Tuning a helical minibinder against a plant O-methyltransferase dimerisation domain

The starting design was a 91-residue minibinder that laid three helices against a largely hydrophobic surface of its target, the dimerisation domain-containing protein of a plant O-methyltransferase from Pentapetalae.

Target sequence: MGSEVRASHELLQAQAHIWNHIFSFINSMSLKCAVQLGIPDVIQKHGQPITLSELVSALPISPTKAHFIPRLMRILVHSGFFAQESLSGGEQGYVLTDASALLLKDNPMSPRPFLLAMLNPILTDPWQYLTTWFQNDFPKIRRFMWCMG

Starting design: MSKKEKKVKKKYKNLLETLDEAQDLLLEIADYYGDKKVRKKIEFIYDSPKKYLKTILKNGFSDKSEKFLSKAMKDFLEAEEEFEEEEEEED

Modelled complex:
């Protein structure tokens, strides 16, 4: 009974660990998108918690896709890059966390340029060939397919 | 050095090790497929974050280290701009 409970708990932790690893890709791409859209910089410039409508109005996005921004922000709030605070009227506003404040364009110590460079498709696409590379032993098959237009 | 500081420092050492292993694997893939442009980009893009993280490990992430971290970022941005210009001219 005690050893079975401990083993079941360890398996639940192991499964959670796998899902966290799978979700790391989703969190990274969501963060890249937020940085490319300038979300941290828009929030900083606003100077107070920014409402969803204020945020959307300041972003360089298609008006027909504005309703997807709260979905993106939910992912990033959950992963700790933004937070929500109540405004005096009861409406919710987004604020920076210490993590997203480190991604501001005007921060000379920011790792923002590394984030954008390392998550560029030219550097992420080669990971798709890691398994094939392990399985094959052909000398120079051809150019990377992700470089083909 | 506090226990919190030791834990953060170990995290940064682990990040550096992961970057080394990741760069090595990507270079092997690029070499296997014979893509010299991607190989050069992997070397450049992965080497710069290593220097940045080593600076944090050595000096911390503070006002004292700001000039070292800012210089590392400035050097990366200047080198990235030169690298992109060379690629465009080759096309």

The binder's first helix covered the target's helical residues Pro126, Trp127, Tyr129, Leu130 and Trp133, and reached the loop around Phe138. Its second helix lay across target Phe114, Ala117, Met118, Ile122 and Leu123, while the third met Pro113, Phe114 and the loop bearing Pro108 and Met109.

All structures and effects described here rest on a model's prediction of the interface, and none was measured. Each trial applied script-chosen mutations to the best design so far, called the parent sequence. Mutations always refer to the binder.

The first trial, p.Tyr52Met + p.Leu77Val, gave weaker predicted binding and was dropped. Tyr52, in the second helix, had hydrogen-bonded to the backbone of target Met109 and packed against Met109, Pro111 and Phe114. Methionine, which has no hydroxyl to offer, kept only Pro111 and Phe114. In the third helix, valine still reached target Pro113 as leucine had. The lost hydrogen bond was a plausible cause, though the pairing left the blame uncertain.

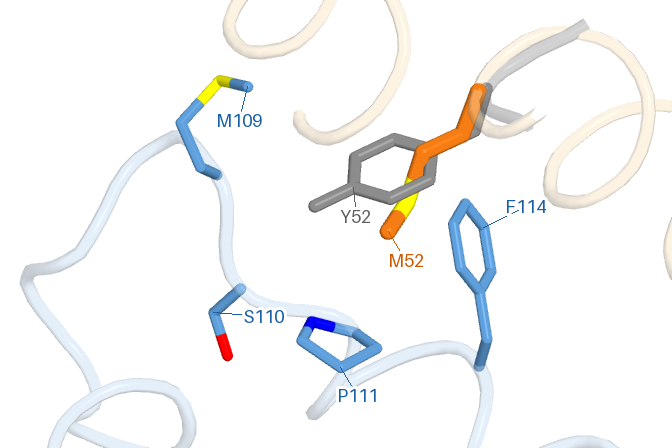
Close-up of p.Tyr52Met, with the old side chain in gray, the new one in orange and target Met109, Ser110, Pro111 and Phe114 in blue. These views use one predicted model apiece and draw its polar contacts as dashes; the text counts only contacts that most of the models share.

With p.Ile42Thr, the design came out ahead in the prediction and became the parent sequence. Isoleucine in the second helix had rested on target Leu123, which the smaller threonine only grazed. Meanwhile, binder Lys37 gained target Ile122 and binder Val38 gained Pro126, while binder Phe61 left Leu102. Removing bulk may have let the neighbouring part of the helix settle closer.

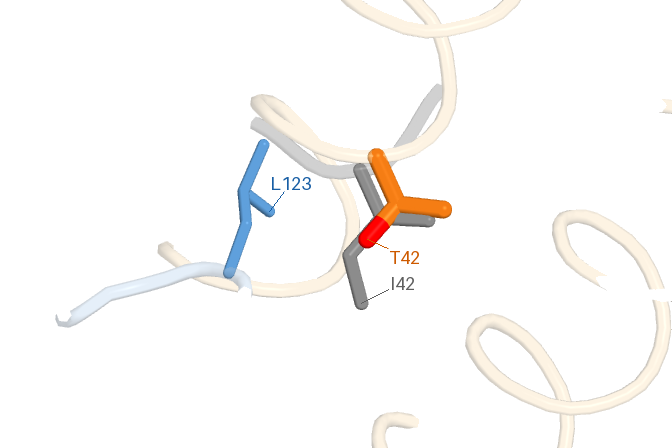
Close-up of p.Ile42Thr beside target Leu123.

The mutation p.Glu80Asp left the prediction essentially unchanged and was not kept. Both acidic side chains barely reached target Ala117 from the third helix, so shortening this one probably had little to disturb.

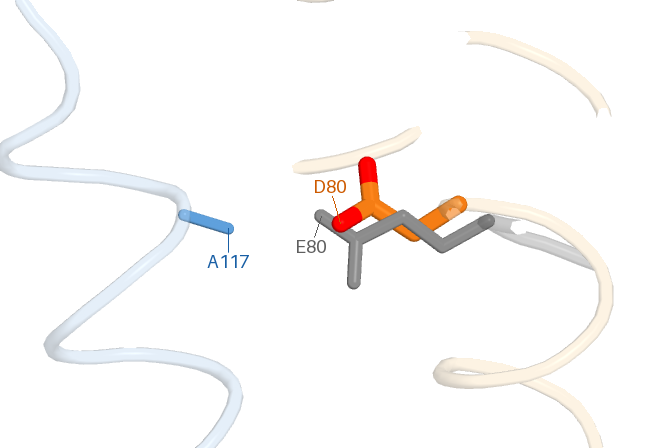
Close-up of p.Glu80Asp near target Ala117.

Predicted binding was far weaker with p.Leu25Glu, which was discarded. Leucine in the first helix had packed on target Trp127. The variant could not be placed on the target with confidence, so its contacts were unknown. A likely problem was the cost of stripping water from a negative charge beside aromatic and aliphatic side chains.

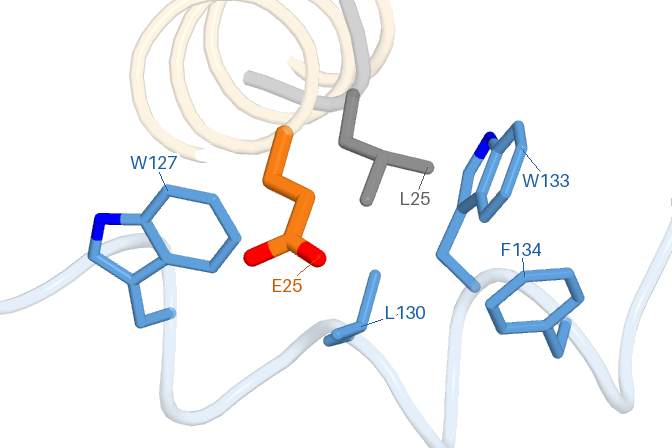
Close-up of p.Leu25Glu overlaid on the parent sequence's pose, with target Trp127, Leu130, Trp133 and Phe134.

Next came p.Lys37Leu, which finished level in the prediction and was set aside. Both residues touched target Ile122 from the second helix. Lysine's long carbon stem may already have supplied what leucine could offer.

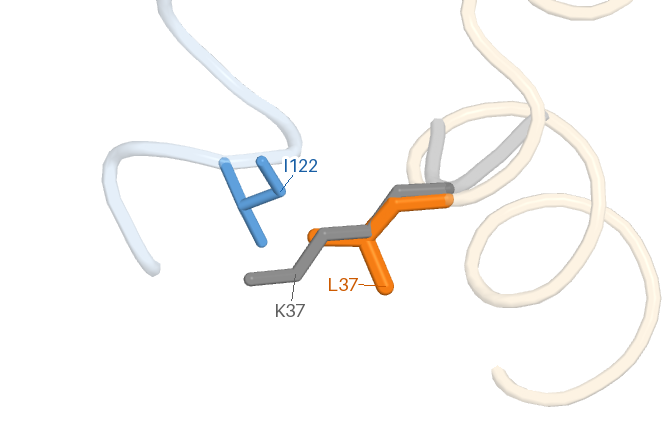
Close-up of p.Lys37Leu beside target Ile122.

For p.Asp35Asn, predicted binding stayed about the same, and the parent sequence stood. Aspartate, in the loop between the first two helices, had touched target Trp146, whereas neutral asparagine found no lasting partner. Binder Ser70 also slipped off target Pro108. Neither contact appeared to contribute much.

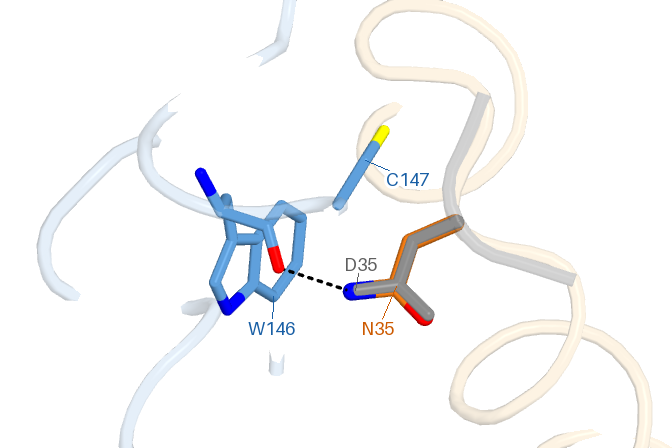
Close-up of p.Asp35Asn with target Trp146 and Cys147.

The p.Tyr32Ser variant came out behind in the prediction and was rejected. From the first helix, tyrosine had spread over target Trp133, Asn136 and Asp137 and hydrogen-bonded to the Phe138 backbone. Serine formed a hydrogen bond with Trp133 and touched Phe138, as binder Tyr33 now did too. These replacements apparently could not make up for the ring's broad coverage where the target's helix gave way to a loop.

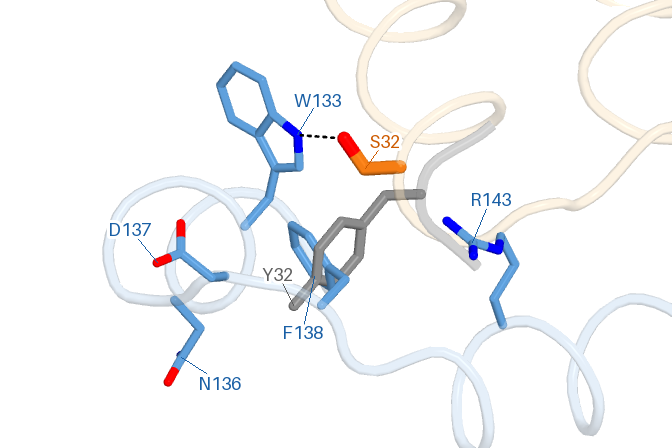
Close-up of p.Tyr32Ser with target Trp133, Asn136, Asp137, Phe138 and Arg143.

Trying p.Leu25Gln made no real difference to predicted binding, and it was not carried forward. Glutamine retained leucine's contact with target Trp127 and added Leu130 and Trp133, although binder Tyr32 lost its hydrogen bond to Phe138. Since glutamine is nearly the shape of glutamate, the earlier setback at this position probably came from charge rather than size or polarity alone.

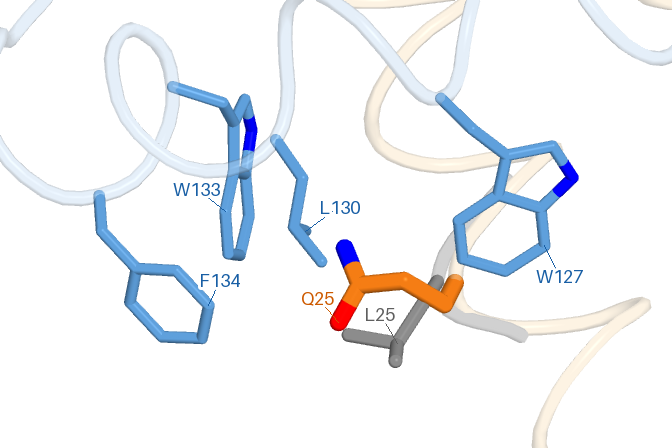
Close-up of p.Leu25Gln with target Trp127, Leu130, Trp133 and Phe134.

The p.Tyr46Ile design finished far behind in the prediction and was discarded. Tyrosine in the second helix had lain against target Met118, and with isoleucine no reliable bound arrangement emerged. Aromatic rings pair well with methionine's sulfur, and a shorter, branched side chain may have been a poor substitute, but that contact alone did not readily explain so large a drop.

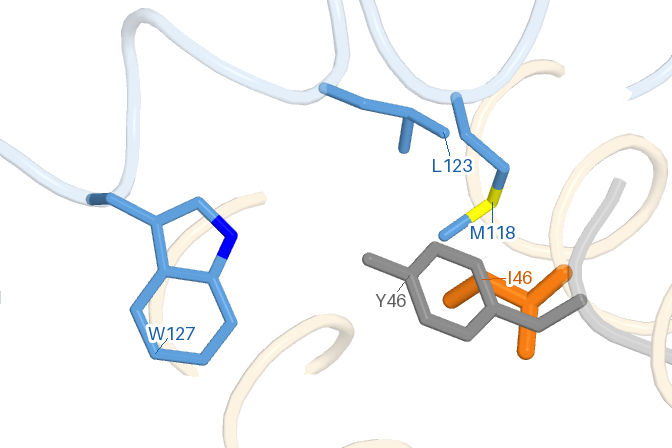
Close-up of p.Tyr46Ile with target Met118, Leu123 and Trp127.

Predicted binding grew stronger with p.Tyr33Leu, giving a new parent sequence. Tyrosine in the first helix had contacted target Tyr129 and Trp146. Leucine held on to Tyr129 and traded Trp146 for Pro126, while binder Leu25 gained target Trp133 and binder Tyr32 gained Thr132. The more compact hydrophobic residue seemed to seat this helix more snugly along the target's own.

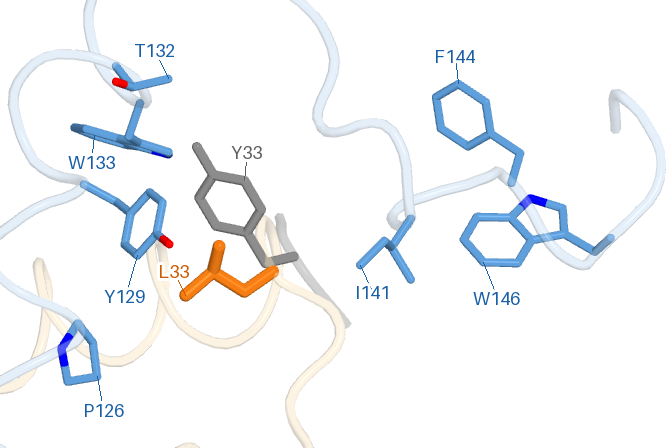
Close-up of p.Tyr33Leu with target residues including Pro126, Tyr129, Thr132, Trp133 and Trp146.

The pair p.Ile45Thr + p.Ser70Val came out ahead in the prediction, and both mutations entered the parent sequence. In the second helix, threonine kept isoleucine's contacts with target Ala117, Met118 and Leu123. In the third, valine took over serine's place on target Pro108. Binder Leu26 gained target Leu123, and binder Phe61 left Met109. Less crowding at position 45 or a more hydrophobic partner for the proline ring could have helped, but neither mutation was tested alone.

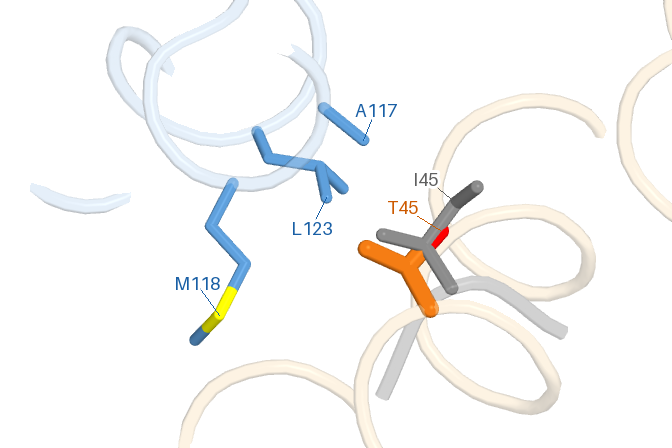
Close-up of p.Ile45Thr with target Ala117, Met118 and Leu123.

After p.Val38Ile, predicted binding held steady, so valine stayed. Either residue packed on target Pro126 from the second helix, and isoleucine's extra carbon found no new partner.

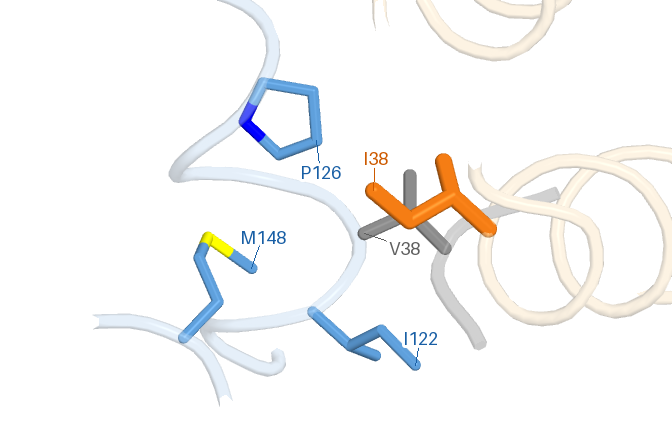
Close-up of p.Val38Ile with target Ile122, Pro126 and Met148.

Combining p.Lys41Tyr + p.Phe76Tyr produced roughly a tie in the prediction, and neither was adopted. Tyr41, in the second helix, met target Ile122 and Leu123 just as lysine had. Tyr76, in the third, kept phenylalanine's contacts with target Pro113 and Phe114 but lost Ala117. Target Leu123 also exchanged binder Leu26 for Tyr46. The contacts seemed merely reshuffled, though opposing effects of the two mutations could not be excluded.

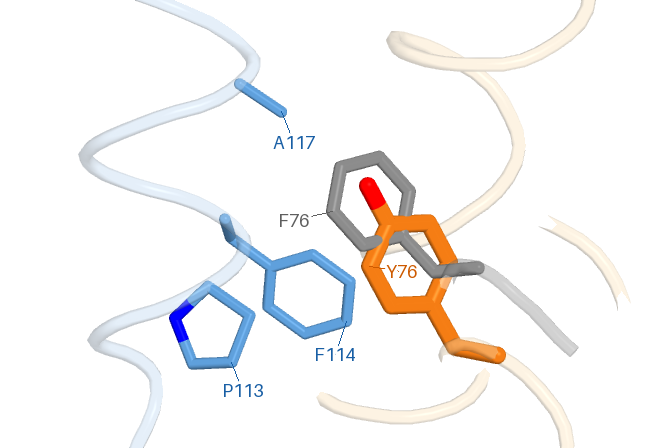
Close-up of p.Phe76Tyr with target Pro113, Phe114 and Ala117.

The charge reversal p.Glu66Lys had no clear effect on predicted binding and was left out. Both side chains leaned on target Met109 from the third helix, suggesting that their carbon stems mattered more to this uncharged partner than their tips.

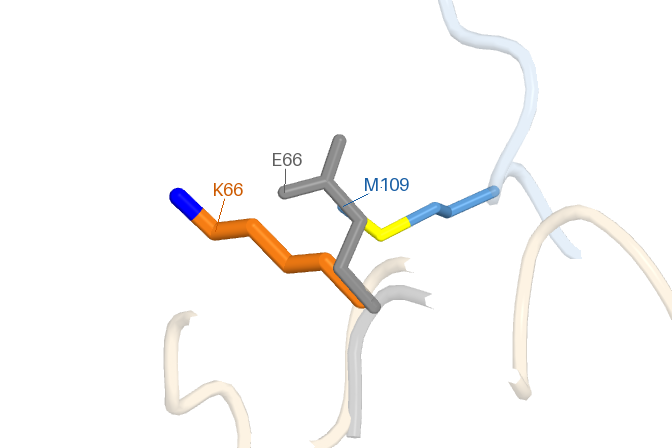
Close-up of p.Glu66Lys beside target Met109.

With p.Pro49Phe, the prediction was on a par with the parent sequence, which was retained. Proline in the second helix had touched target Phe114, and phenylalanine reached Met118 as well. Binder Phe83 gained target Ile122, but binder Thr45 lost Ala117 and Met118, and binder Leu26 lost Leu123. The larger ring appeared to win contact at its neighbours' expense.

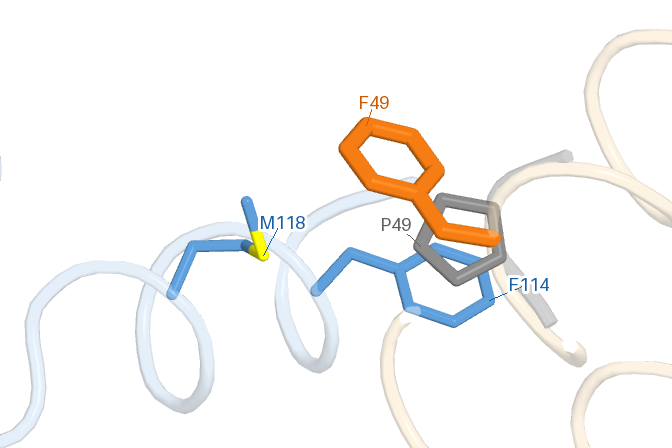
Close-up of p.Pro49Phe with target Phe114 and Met118.

The mutation p.Tyr52Val made predicted binding weaker and was rejected. Valine reached only target Phe114, giving up tyrosine's packing on Pro111 and Met109 and its backbone hydrogen bond. Elsewhere, binder Phe83 gained target Ile122 and binder Leu26 lost Leu123. Like the earlier methionine variant, this suggested that a hydrophobic side chain was not enough without tyrosine's reach and hydroxyl.

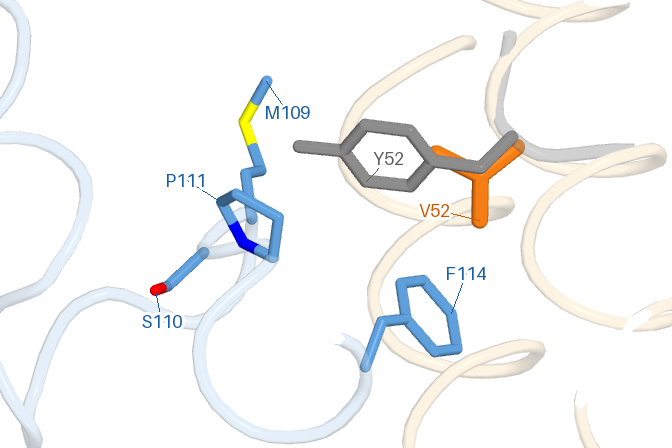
Close-up of p.Tyr52Val with target Met109, Ser110, Pro111 and Phe114.

The best design overall carried p.Tyr33Leu + p.Ile42Thr + p.Ile45Thr + p.Ser70Val. It came out far ahead of the starting design in the prediction, with a confidently modelled interface.

Final design: MSKKEKKVKKKYKNLLETLDEAQDLLLEIADYLGDKKVRKKTEFTYDSPKKYLKTILKNGFSDKSEKFLVKAMKDFLEAEEEFEEEEEEED

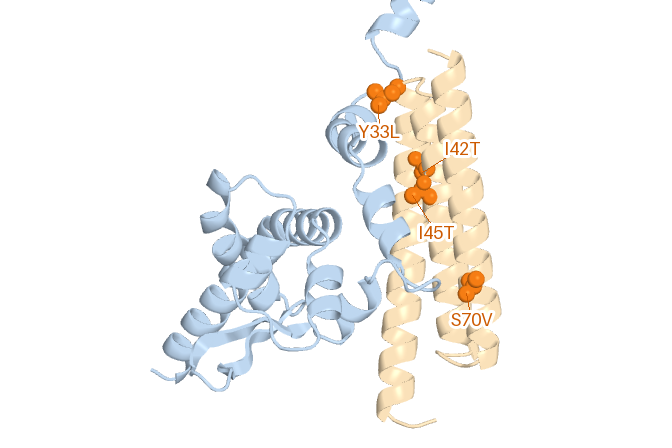
The whole final complex, with the target in pale blue, the binder in pale orange and side chains that differ from the start as orange spheres.

For this target, the predictions favored a broad hydrophobic face held by three binder tyrosines: Tyr32 over target Trp133 and the adjoining loop, Tyr46 against Met118, and Tyr52 across Pro111 and Phe114 with a hydrogen bond to the Met109 backbone. Around them, binder Leu26 and Ile29 covered the target's Pro126 region, and binder Met73, Phe76 and Leu77 covered Pro113. Position 25, facing target Trp127, suited an uncharged side chain, either leucine or glutamine.

Between the anchors, the predictions leaned toward modest bulk: leucine at 33, threonine at 42 and, as a pair, threonine at 45 with valine at 70. Binder positions 35, 37, 66 and 80 tolerated the substitutions tried, and enlarging 38 or 49 brought no benefit. What the predictions argued against was placing a negative charge beside target Trp127, or replacing any of the three anchoring tyrosines with a smaller, nonaromatic residue.